A methionine on the face of a helix marked the middle of the binding site on this target, a helix-turn-helix protein from Carnobacteriaceae. Nonpolar side chains continued on either side of it, bordered by acidic ones.

Target sequence: MSTKVISQQLKAAAERKSLKQVTIAKGTNRAKTTINGYFRGDSTPLEAMEEIATYIDDSVLNQHFTHEVFSWIPPMESETYKMDTFTLEIIKNMEQEVRESLRGRAKLAMTKREDMYSEEDKEAIRQYALNYLDEVFIEIRYIVSVFDKLDMSMMSAIQERIPDWKRKKYIGGK

Starting minibinder, 73 residues in three helices: SARDVLREFMDLIFRAADALSSDDDDGDDEAEALLDEFERAIDSIDDDDAARIVRMARRALRELRERLRERQR

A model of the two together, with the target as the first chain:
């Protein structure tokens, strides 16, 4: 029952990485016909999704799978707009300004005890949080585009940073 | 609202950037028209709540116009 149809995401990732299905089949120790089925729209087991995502090492594919399985933040991706680093930097900076324009009223509201929030207070906090989420959504795509220039996946970058985050006590361990 | 202003500006920025990346003979003319439209949209905003967006949009317009000039060399 834990299966997903991921054919469109697989095709896009294979194209981005210039990978052939036979190469993916070998790298994941799977039959070529099994991999071809996933590309054609057969349901894909979660174990296969994890192993295929690990092999391909494409940031956008990995984020798609995380969204499909856990409803976490999806990748910014458009059939209409090109996602180049220059354009993404412009857009992310403008989203940051939208978020900043909402900060003052939201911070004022948040100084109150939570049982004293008016409906206007709640709406101000909600808008600030949703616009902050919009910025985070674009920022992730932006930094992926920057790592792409280094031929580095987001997953590799995260592994490189984890020891420092632990040292600073931002995440568990020590 | 600031969000509505941003939504309009984002569409113009994406379309102008797409025109600037085109190898098409009329890509420069399209980019110039879109940047002129972007400038008019920026100039039409007098909302104090959008002042930050407008300031950033003028910066973006300058950067996109510079890209167009470089392309025309």
């Amino acid at each position: 029952m834990s299966t997903k149809v991921i054919s469109q995401q697989l095709k896009a990732a294979a194209e981005r990485k210039s990978l052939k299905q036979v190469t993916i089949a070998k790298g994941t120790n799977r039959a070529k016909t099994t991999i071809n089925g996933y590309f054609r729209g057969d349901s894909t087991p979660l174990e296969a999704m994890e192993e295929i995502a690990t092999y391909i090492d494409d940031s956008v594919l990995n984020q798609h799978f995380t969204h499909e399985v856990f409803s976490w933040i999806p990748p910014m991706e458009s059939e209409t707009y090109k996602m180049d680093t220059f354009t993404l930097e412009i857009i992310k900076n403008m989203e940051q300004e939208v978020r900043e324009s909402l900060r003052g009223r939201a911070k004022l509201a948040m100084t109150k005890r939570e049982d004293m929030y008016s409906e206007e207070d709640k709406e101000a906090i909600r808008q600030y949080a949703l616009n902050y989420l919009d910025e985070v959504f674009i920022e992730i795509r932006y930094i992926v585009s920057v790592f792409d220039k280094l031929d580095m996946s987001m997953m590799s970058a995260i592994q490189e940073r984890i020891p420092d985050w632990k040292r600073k006590k931002y995440i568990g361990g020590k | 609202s600031a969000r509505d202003v941003l939504r309009e500006f984002m569409d113009l920025i994406f379309r102008a950037a797409d025109a600037l990346s085109s190898d098409d003979d009329d890509g420069d003319d399209e980019a110039e028209a879109l940047l002129d439209e972007f400038e008019r949209a920026i100039d039409s905003i007098d909302d104090d709540d959008a002042a930050r967006i407008v300031r950033m949009a003028r910066r973006a317009l300058r950067e996109l116009r510079e890209r167009l000039r470089e392309r025309q060399r």

Every structure and outcome described here was computed, with no measurement of affinity behind it.

That methionine, Met94, formed the target's hydrophobic strip with Phe86, Ile90, Ile91 and Val98, while a neighbouring loop offered Tyr81, Met83 and Asp84. The binder laid its first and third helices against this surface. All target residues mentioned are numbered above 73, so lower numbers always belong to the binder.

Round 1 put isoleucine in place of Ala2, alanine in place of Phe14 and aspartate in place of Ser21, all in the first helix, and was predicted to be harmful. Ala2 and Ser21 had only grazed the target, whereas Phe14 had rested against Tyr81, Met83, Thr87 and Ile91. Losing that ring was a plausible cause, but the variant could not be placed reliably on the target, and the substitutions were not separated.

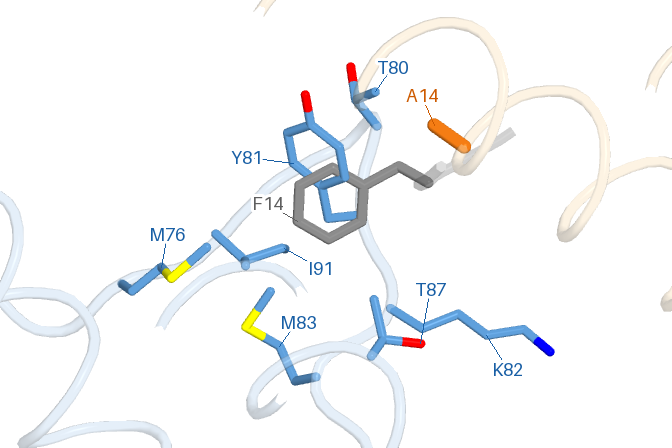
Alanine (orange) in place of the binder's Phe14 (gray), with target residues including Tyr81, Met83, Thr87 and Ile91 in blue. In every panel, a dashed line is a polar contact in that particular model; the text follows the consensus of the predictions, so the two can differ.

Round 2 combined phenylalanine in place of Arg3, isoleucine in place of Leu6 and isoleucine in place of Leu64, a set predicted to be harmful. Arg3 had formed salt bridges with the target's Glu95 and Asp134 and a hydrogen bond to Asn131, and both leucines had lain on the hydrophobic strip. No dependable model of the new complex emerged. The bulky ring may have fitted poorly, or isoleucine, which branches close to the backbone, may have suited these helical positions less well.

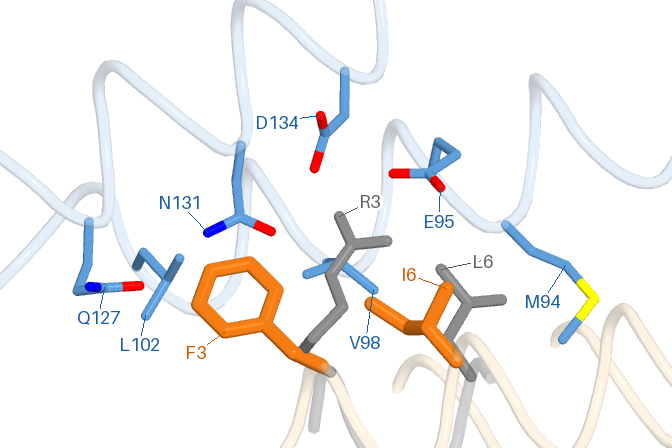
Phenylalanine in place of Arg3 and isoleucine in place of Leu6, overlaid on the earlier design's pose near target Met94, Glu95, Val98 and Asp134.

Leucine in place of Phe14, alone in round 3, was predicted to be harmless but no improvement. Leucine still met the target's Tyr81 and Ile91, though not Met83 or Thr87, and the binder's Arg15 and Asp18 settled against Tyr81. An aromatic ring was apparently unnecessary if a sizeable nonpolar side chain remained.

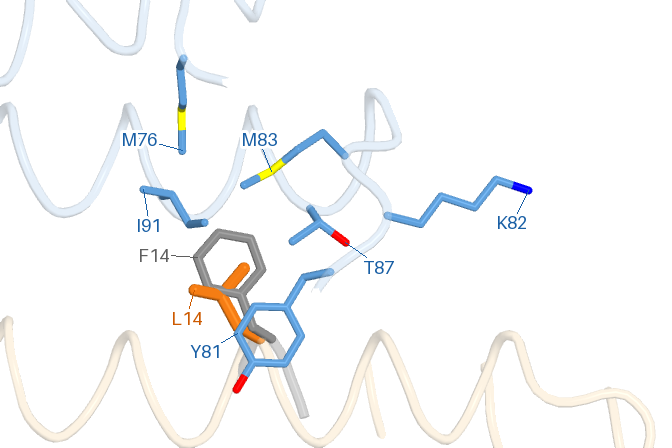
Leucine in place of Phe14, beside target Tyr81, Met83, Thr87 and Ile91.

In round 4, isoleucine in place of Arg67 was predicted to be neutral. Both side chains, near the end of the third helix, leaned on the target's Phe86, which suggests that arginine had been supplying surface that a hydrocarbon could also supply. The starting sequence remained the best design so far.

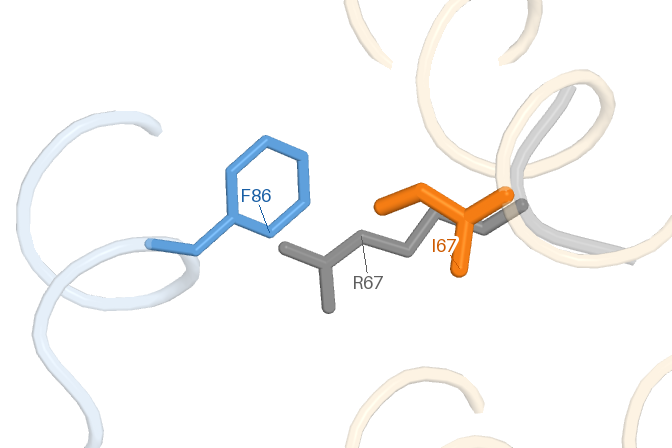
Isoleucine in place of Arg67, next to target Phe86.

Round 5 placed alanine in place of Met56 and glutamine in place of Glu63, and this third-helix pair was predicted to be helpful. Met56 had spread over the target's Asn93, Met94 and Glu97. Alanine touched only Glu97, while the binder's Ala57 now reached Met94 and Arg52 reached Glu100. Position 63 shifted from Phe86 to Ile90. A smaller side chain may have let the helix sit closer, and an uncharged amide may have suited the nonpolar strip, but neither effect was isolated. Both substitutions were carried forward.

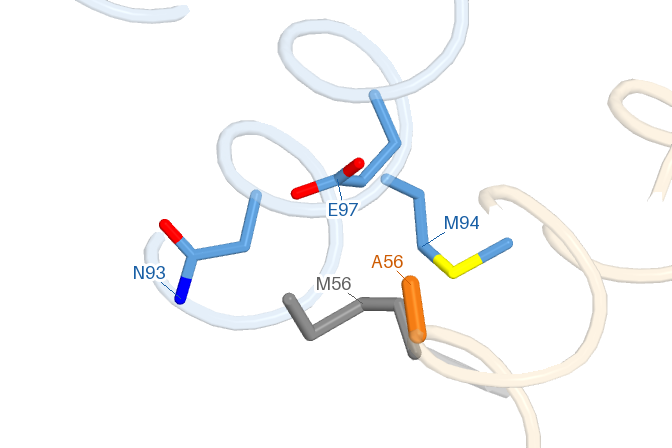
Alanine in place of Met56, facing target Asn93, Met94 and Glu97.

Round 6 brought glutamine in place of Ala17, tryptophan in place of Ile53 and isoleucine in place of Ala57, together predicted to be severely harmful. The old residues had sat against the target's Thr87, Val98 and Met94, respectively. Every replacement was larger, so crowding is a reasonable guess, although the modelled complex was too uncertain to show where.

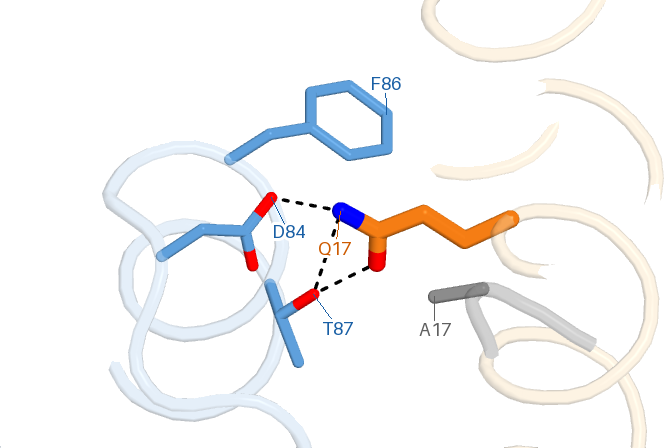
Glutamine in place of Ala17, near target Asp84, Phe86 and Thr87.

Tyrosine in place of Ala17, in round 7, was predicted to be harmless, without a gain. Alanine had touched only the target's Thr87, whereas tyrosine also covered Phe86 and Asp84 and hydrogen-bonded to the latter. Meanwhile the third helix lost contacts with Met94 and Ile90, perhaps cancelling the benefit. Position 17 evidently had room for a large residue, but alanine stayed.

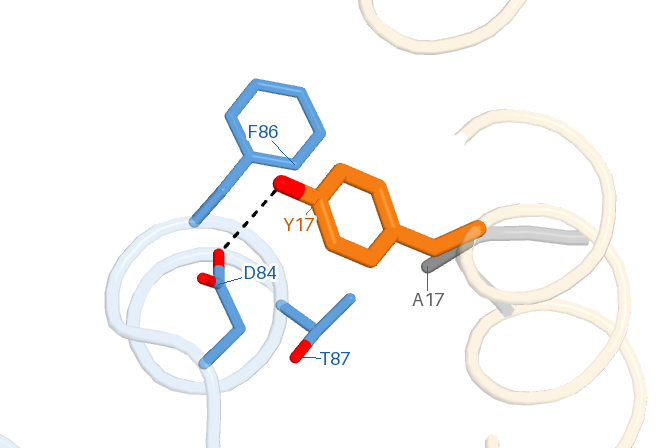
Tyrosine in place of Ala17, with target Asp84, Phe86 and Thr87.

Round 8 paired asparagine in place of Ala17 with glutamate in place of Arg67 and was predicted to be harmful. Asparagine made hydrogen bonds to the target's Asp84 and Thr87, but glutamate gave up the contact with Phe86, and Ala57 and Gln63 slipped off the hydrophobic strip. A carboxylate is probably a poor neighbour for Phe86 and the acidic Asp84, though asparagine may have shared the blame.

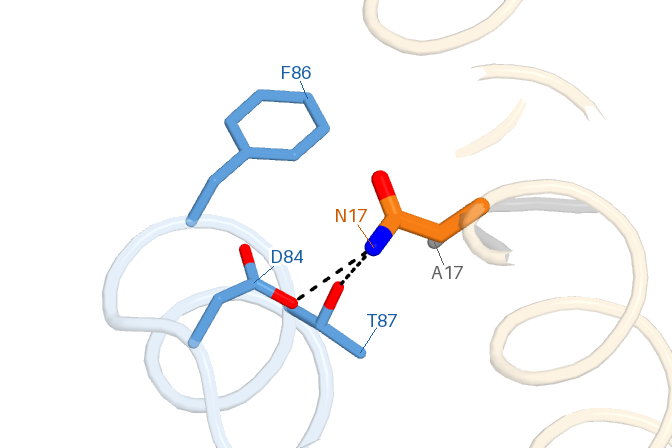
Asparagine in place of Ala17, alongside target Asp84, Phe86 and Thr87.

For round 9, asparagine in place of Leu6 and methionine in place of Phe14 were predicted to be helpful. Asparagine kept leucine's contacts with the target's Met94 and Val98 and added a hydrogen bond to Glu95. Methionine held on to Tyr81, Met83 and Ile91, while Arg15 and Asp18 again closed on Tyr81, which lost its hydrogen bond from Asp11. An amide could suit the strip's polar border, and a flexible chain could follow the loop more easily than a rigid ring. The pair shared the credit and entered the best design so far.

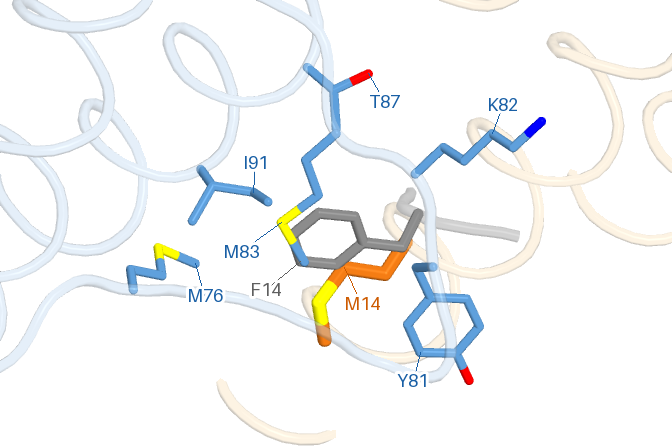
Methionine in place of Phe14, among target Tyr81, Met83, Thr87 and Ile91.

Round 10, with lysine in place of Arg52, was predicted to be harmful. From the third helix, arginine had lain across the target's Glu97, Glu100 and Ser101 and formed a salt bridge with Glu97. Lysine scarcely brushed Glu97. Since the charge was unchanged, the reach and broad, flat end of arginine probably mattered.

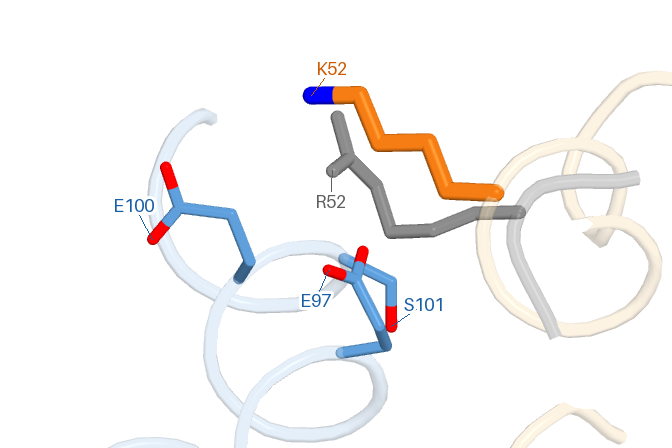
Lysine in place of Arg52, opposite target Glu97, Glu100 and Ser101.

Valine in place of Arg52 and glutamate in place of Ala56 followed in round 11, and they too were predicted to be harmful. Valine touched the target's Glu97 but could not pair with its charge. Glutamate recovered the contacts once made by Met56, yet brought a negative charge close to Glu97, and Asn6 lost its hydrogen bond. Trading attraction for repulsion likely outweighed the added contact.

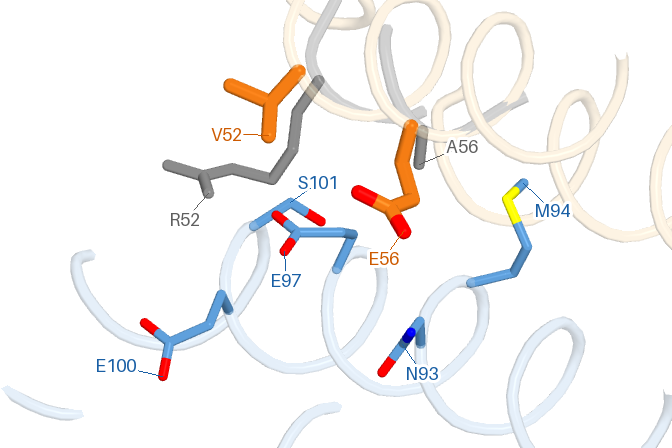
Valine in place of Arg52 and glutamate in place of Ala56, with target Asn93, Met94, Glu97 and Glu100.

In round 12, proline in place of Arg3 was predicted to be helpful. The arginine's links to the target's Asn131 and Asp134 gave way to a nonpolar contact with Val98. Proline is often well tolerated in the first turn of a helix, where its missing amide hydrogen costs little, and it may have steadied this end. The substitution was kept, showing that this salt bridge was dispensable in the models.

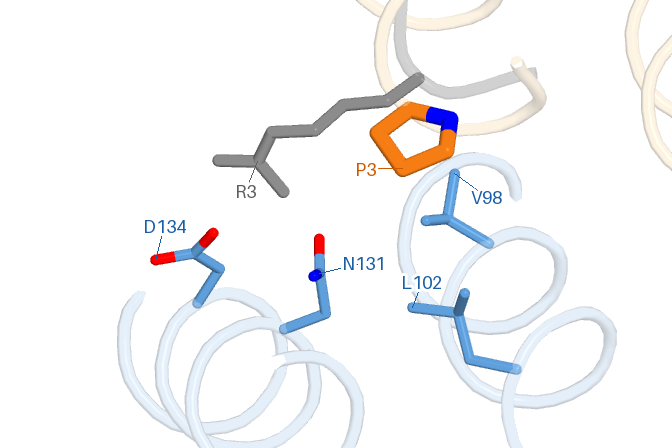
Proline in place of Arg3, near target Val98, Leu102, Asn131 and Asp134.

Round 13 introduced isoleucine in place of Ala2, leucine in place of Met10 and leucine in place of Ile53, a combination predicted to be helpful. Ile2 rested on the target's Val98 and Ser101, which alanine had hardly reached. Leu10 preserved contacts with Ile91 and Met94, and Leu53 kept Val98 while leaving Glu97. Pro3 came away from Val98. Fuller coverage by Ile2 is one possible explanation, but it was not tested alone and had also been part of the harmful first round. All three substitutions joined the best design so far.

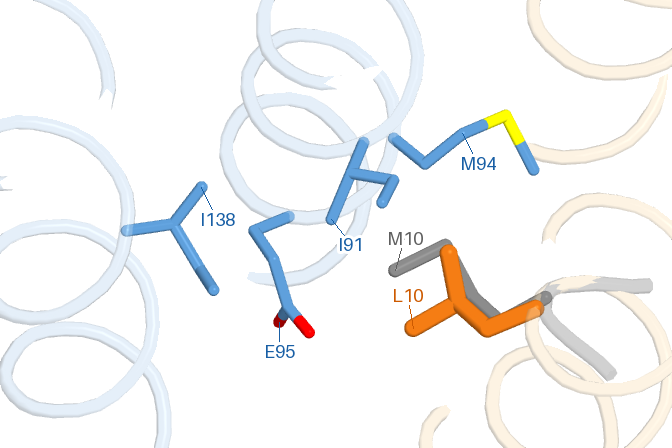
Leucine in place of Met10, with target Ile91, Met94, Glu95 and Ile138.

Serine in place of Ala17 and arginine in place of Glu32, in round 14, were predicted to be neutral and were not retained. Serine added a hydrogen bond to the target's Thr87, while position 32, on the second helix, made no lasting contact in either form. A hydrogen bond near the edge of an interface may gain little, because it replaces bonds to water.

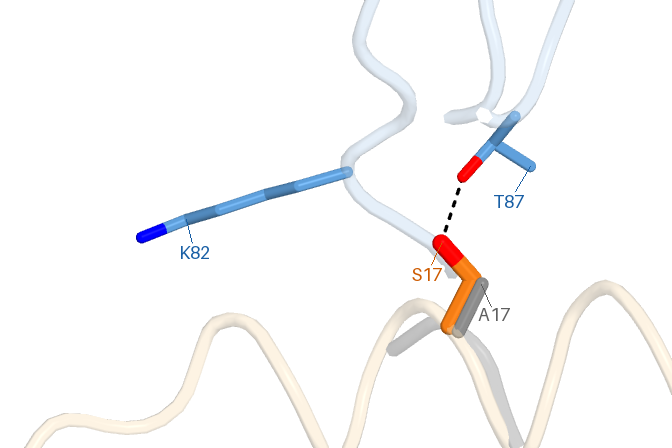
Serine in place of Ala17, beside target Lys82 and Thr87.

Round 15 tried asparagine in place of Asp18, which was predicted to be harmless. Both residues lay against the target's Tyr81, but only aspartate hydrogen-bonded to the backbone of Lys82. That bond seemed to contribute little. With nothing gained, aspartate remained.

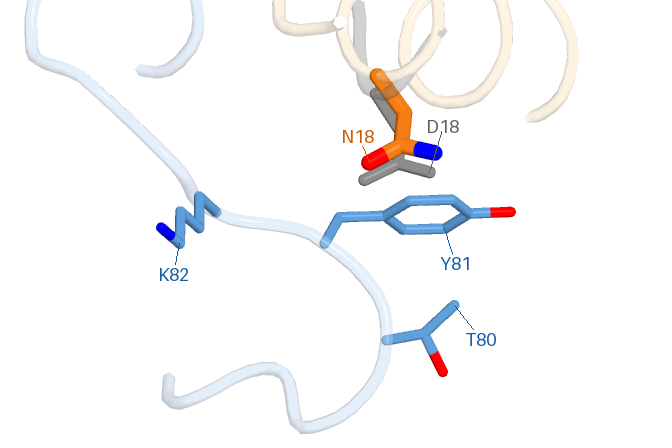
Asparagine in place of Asp18, next to target Thr80, Tyr81 and Lys82.

In round 16, proline in place of Asp23 and lysine in place of Arg67 were predicted to make no real difference. Position 23, in a loop, had no consistent contact with the target. Arg67 by now formed a salt bridge with Asp84, which lysine lost while staying on Phe86. The binder's Leu64 regained Phe86, possibly compensating, and Asp18 lost its backbone hydrogen bond. Neither substitution was adopted.

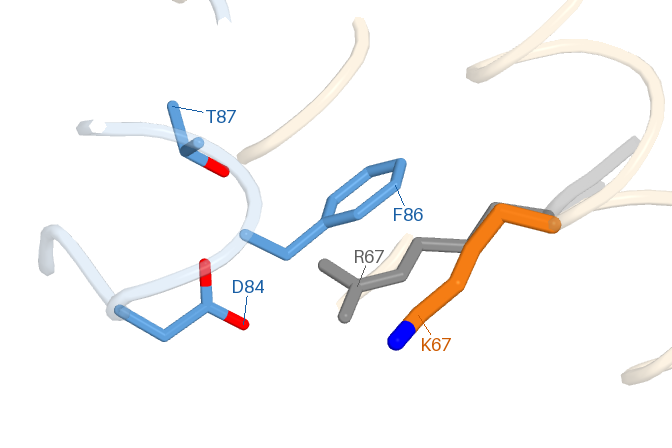
Lysine in place of Arg67, near target Asp84, Phe86 and Thr87.

Round 17 combined serine in place of Ala17 with lysine in place of Arg67, a pair predicted to be harmless but no better. Serine again bonded to the target's Thr87, and this time lysine kept both the Phe86 contact and the Asp84 salt bridge. Similar outcomes with and without that bridge suggested that it mattered little.

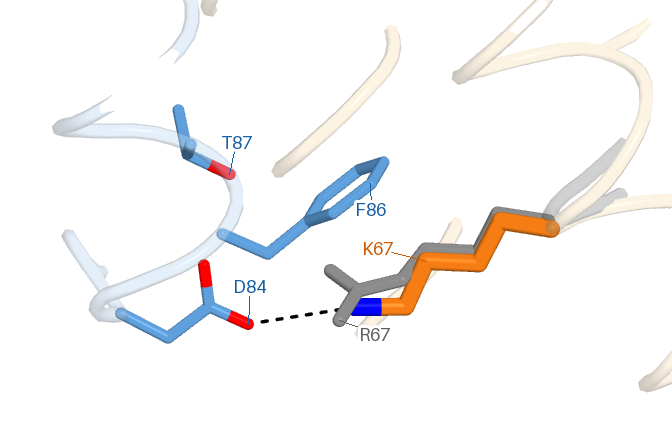
Lysine in place of Arg67, shown with target Asp84, Phe86 and Thr87.

The best design overall was therefore the one from round 13, carrying Ile2, Pro3, Asn6, Leu10, Met14, Leu53, Ala56 and Gln63. It was predicted to be far better than the start, with a confidently modelled interface.

Final sequence: SIPDVNREFLDLIMRAADALSSDDDDGDDEAEALLDEFERAIDSIDDDDAARLVRAARRALRQLRERLRERQR

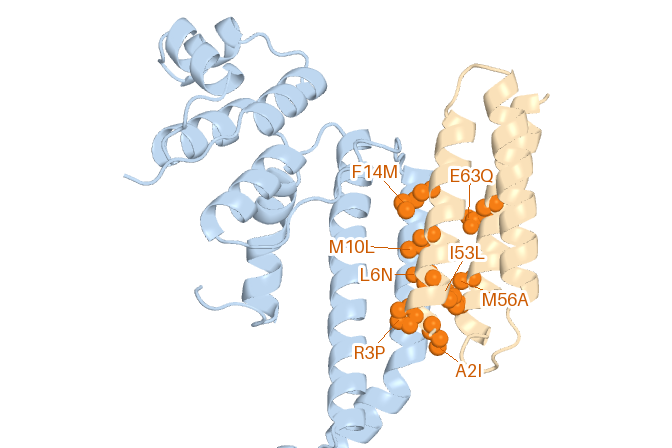
The final complex, with the target in pale blue, the binder in pale orange and the side chains that differ from the start as orange spheres.

The predictions favored a binder that covered the target's hydrophobic strip with well-fitting nonpolar side chains: Phe9, Leu10 and Ile13 around Ile90, Ile91 and Met94, Leu64 on Ile90, and Ile2 and Leu53 on Val98. Position 14 suited a sizeable hydrophobic residue facing Tyr81 and Ile91, and position 3 suited proline. Neutral amides at 6 and 63 and alanine at 56 belonged to helpful combinations, although the hydrogen bond from Asn6 was absent in the final model. The clearest specific preference was for arginine at 52, paired with the target's Glu97, whereas extra hydrogen bonds from position 17 brought no gain.

The predictions disfavored replacing Arg52, even with lysine. Less certainly, because these changes came in groups, they also disfavored shrinking position 14 to alanine, placing phenylalanine at 3, adding bulk at 53 and 57, and putting glutamate at 56 or 67, near the target's acidic residues.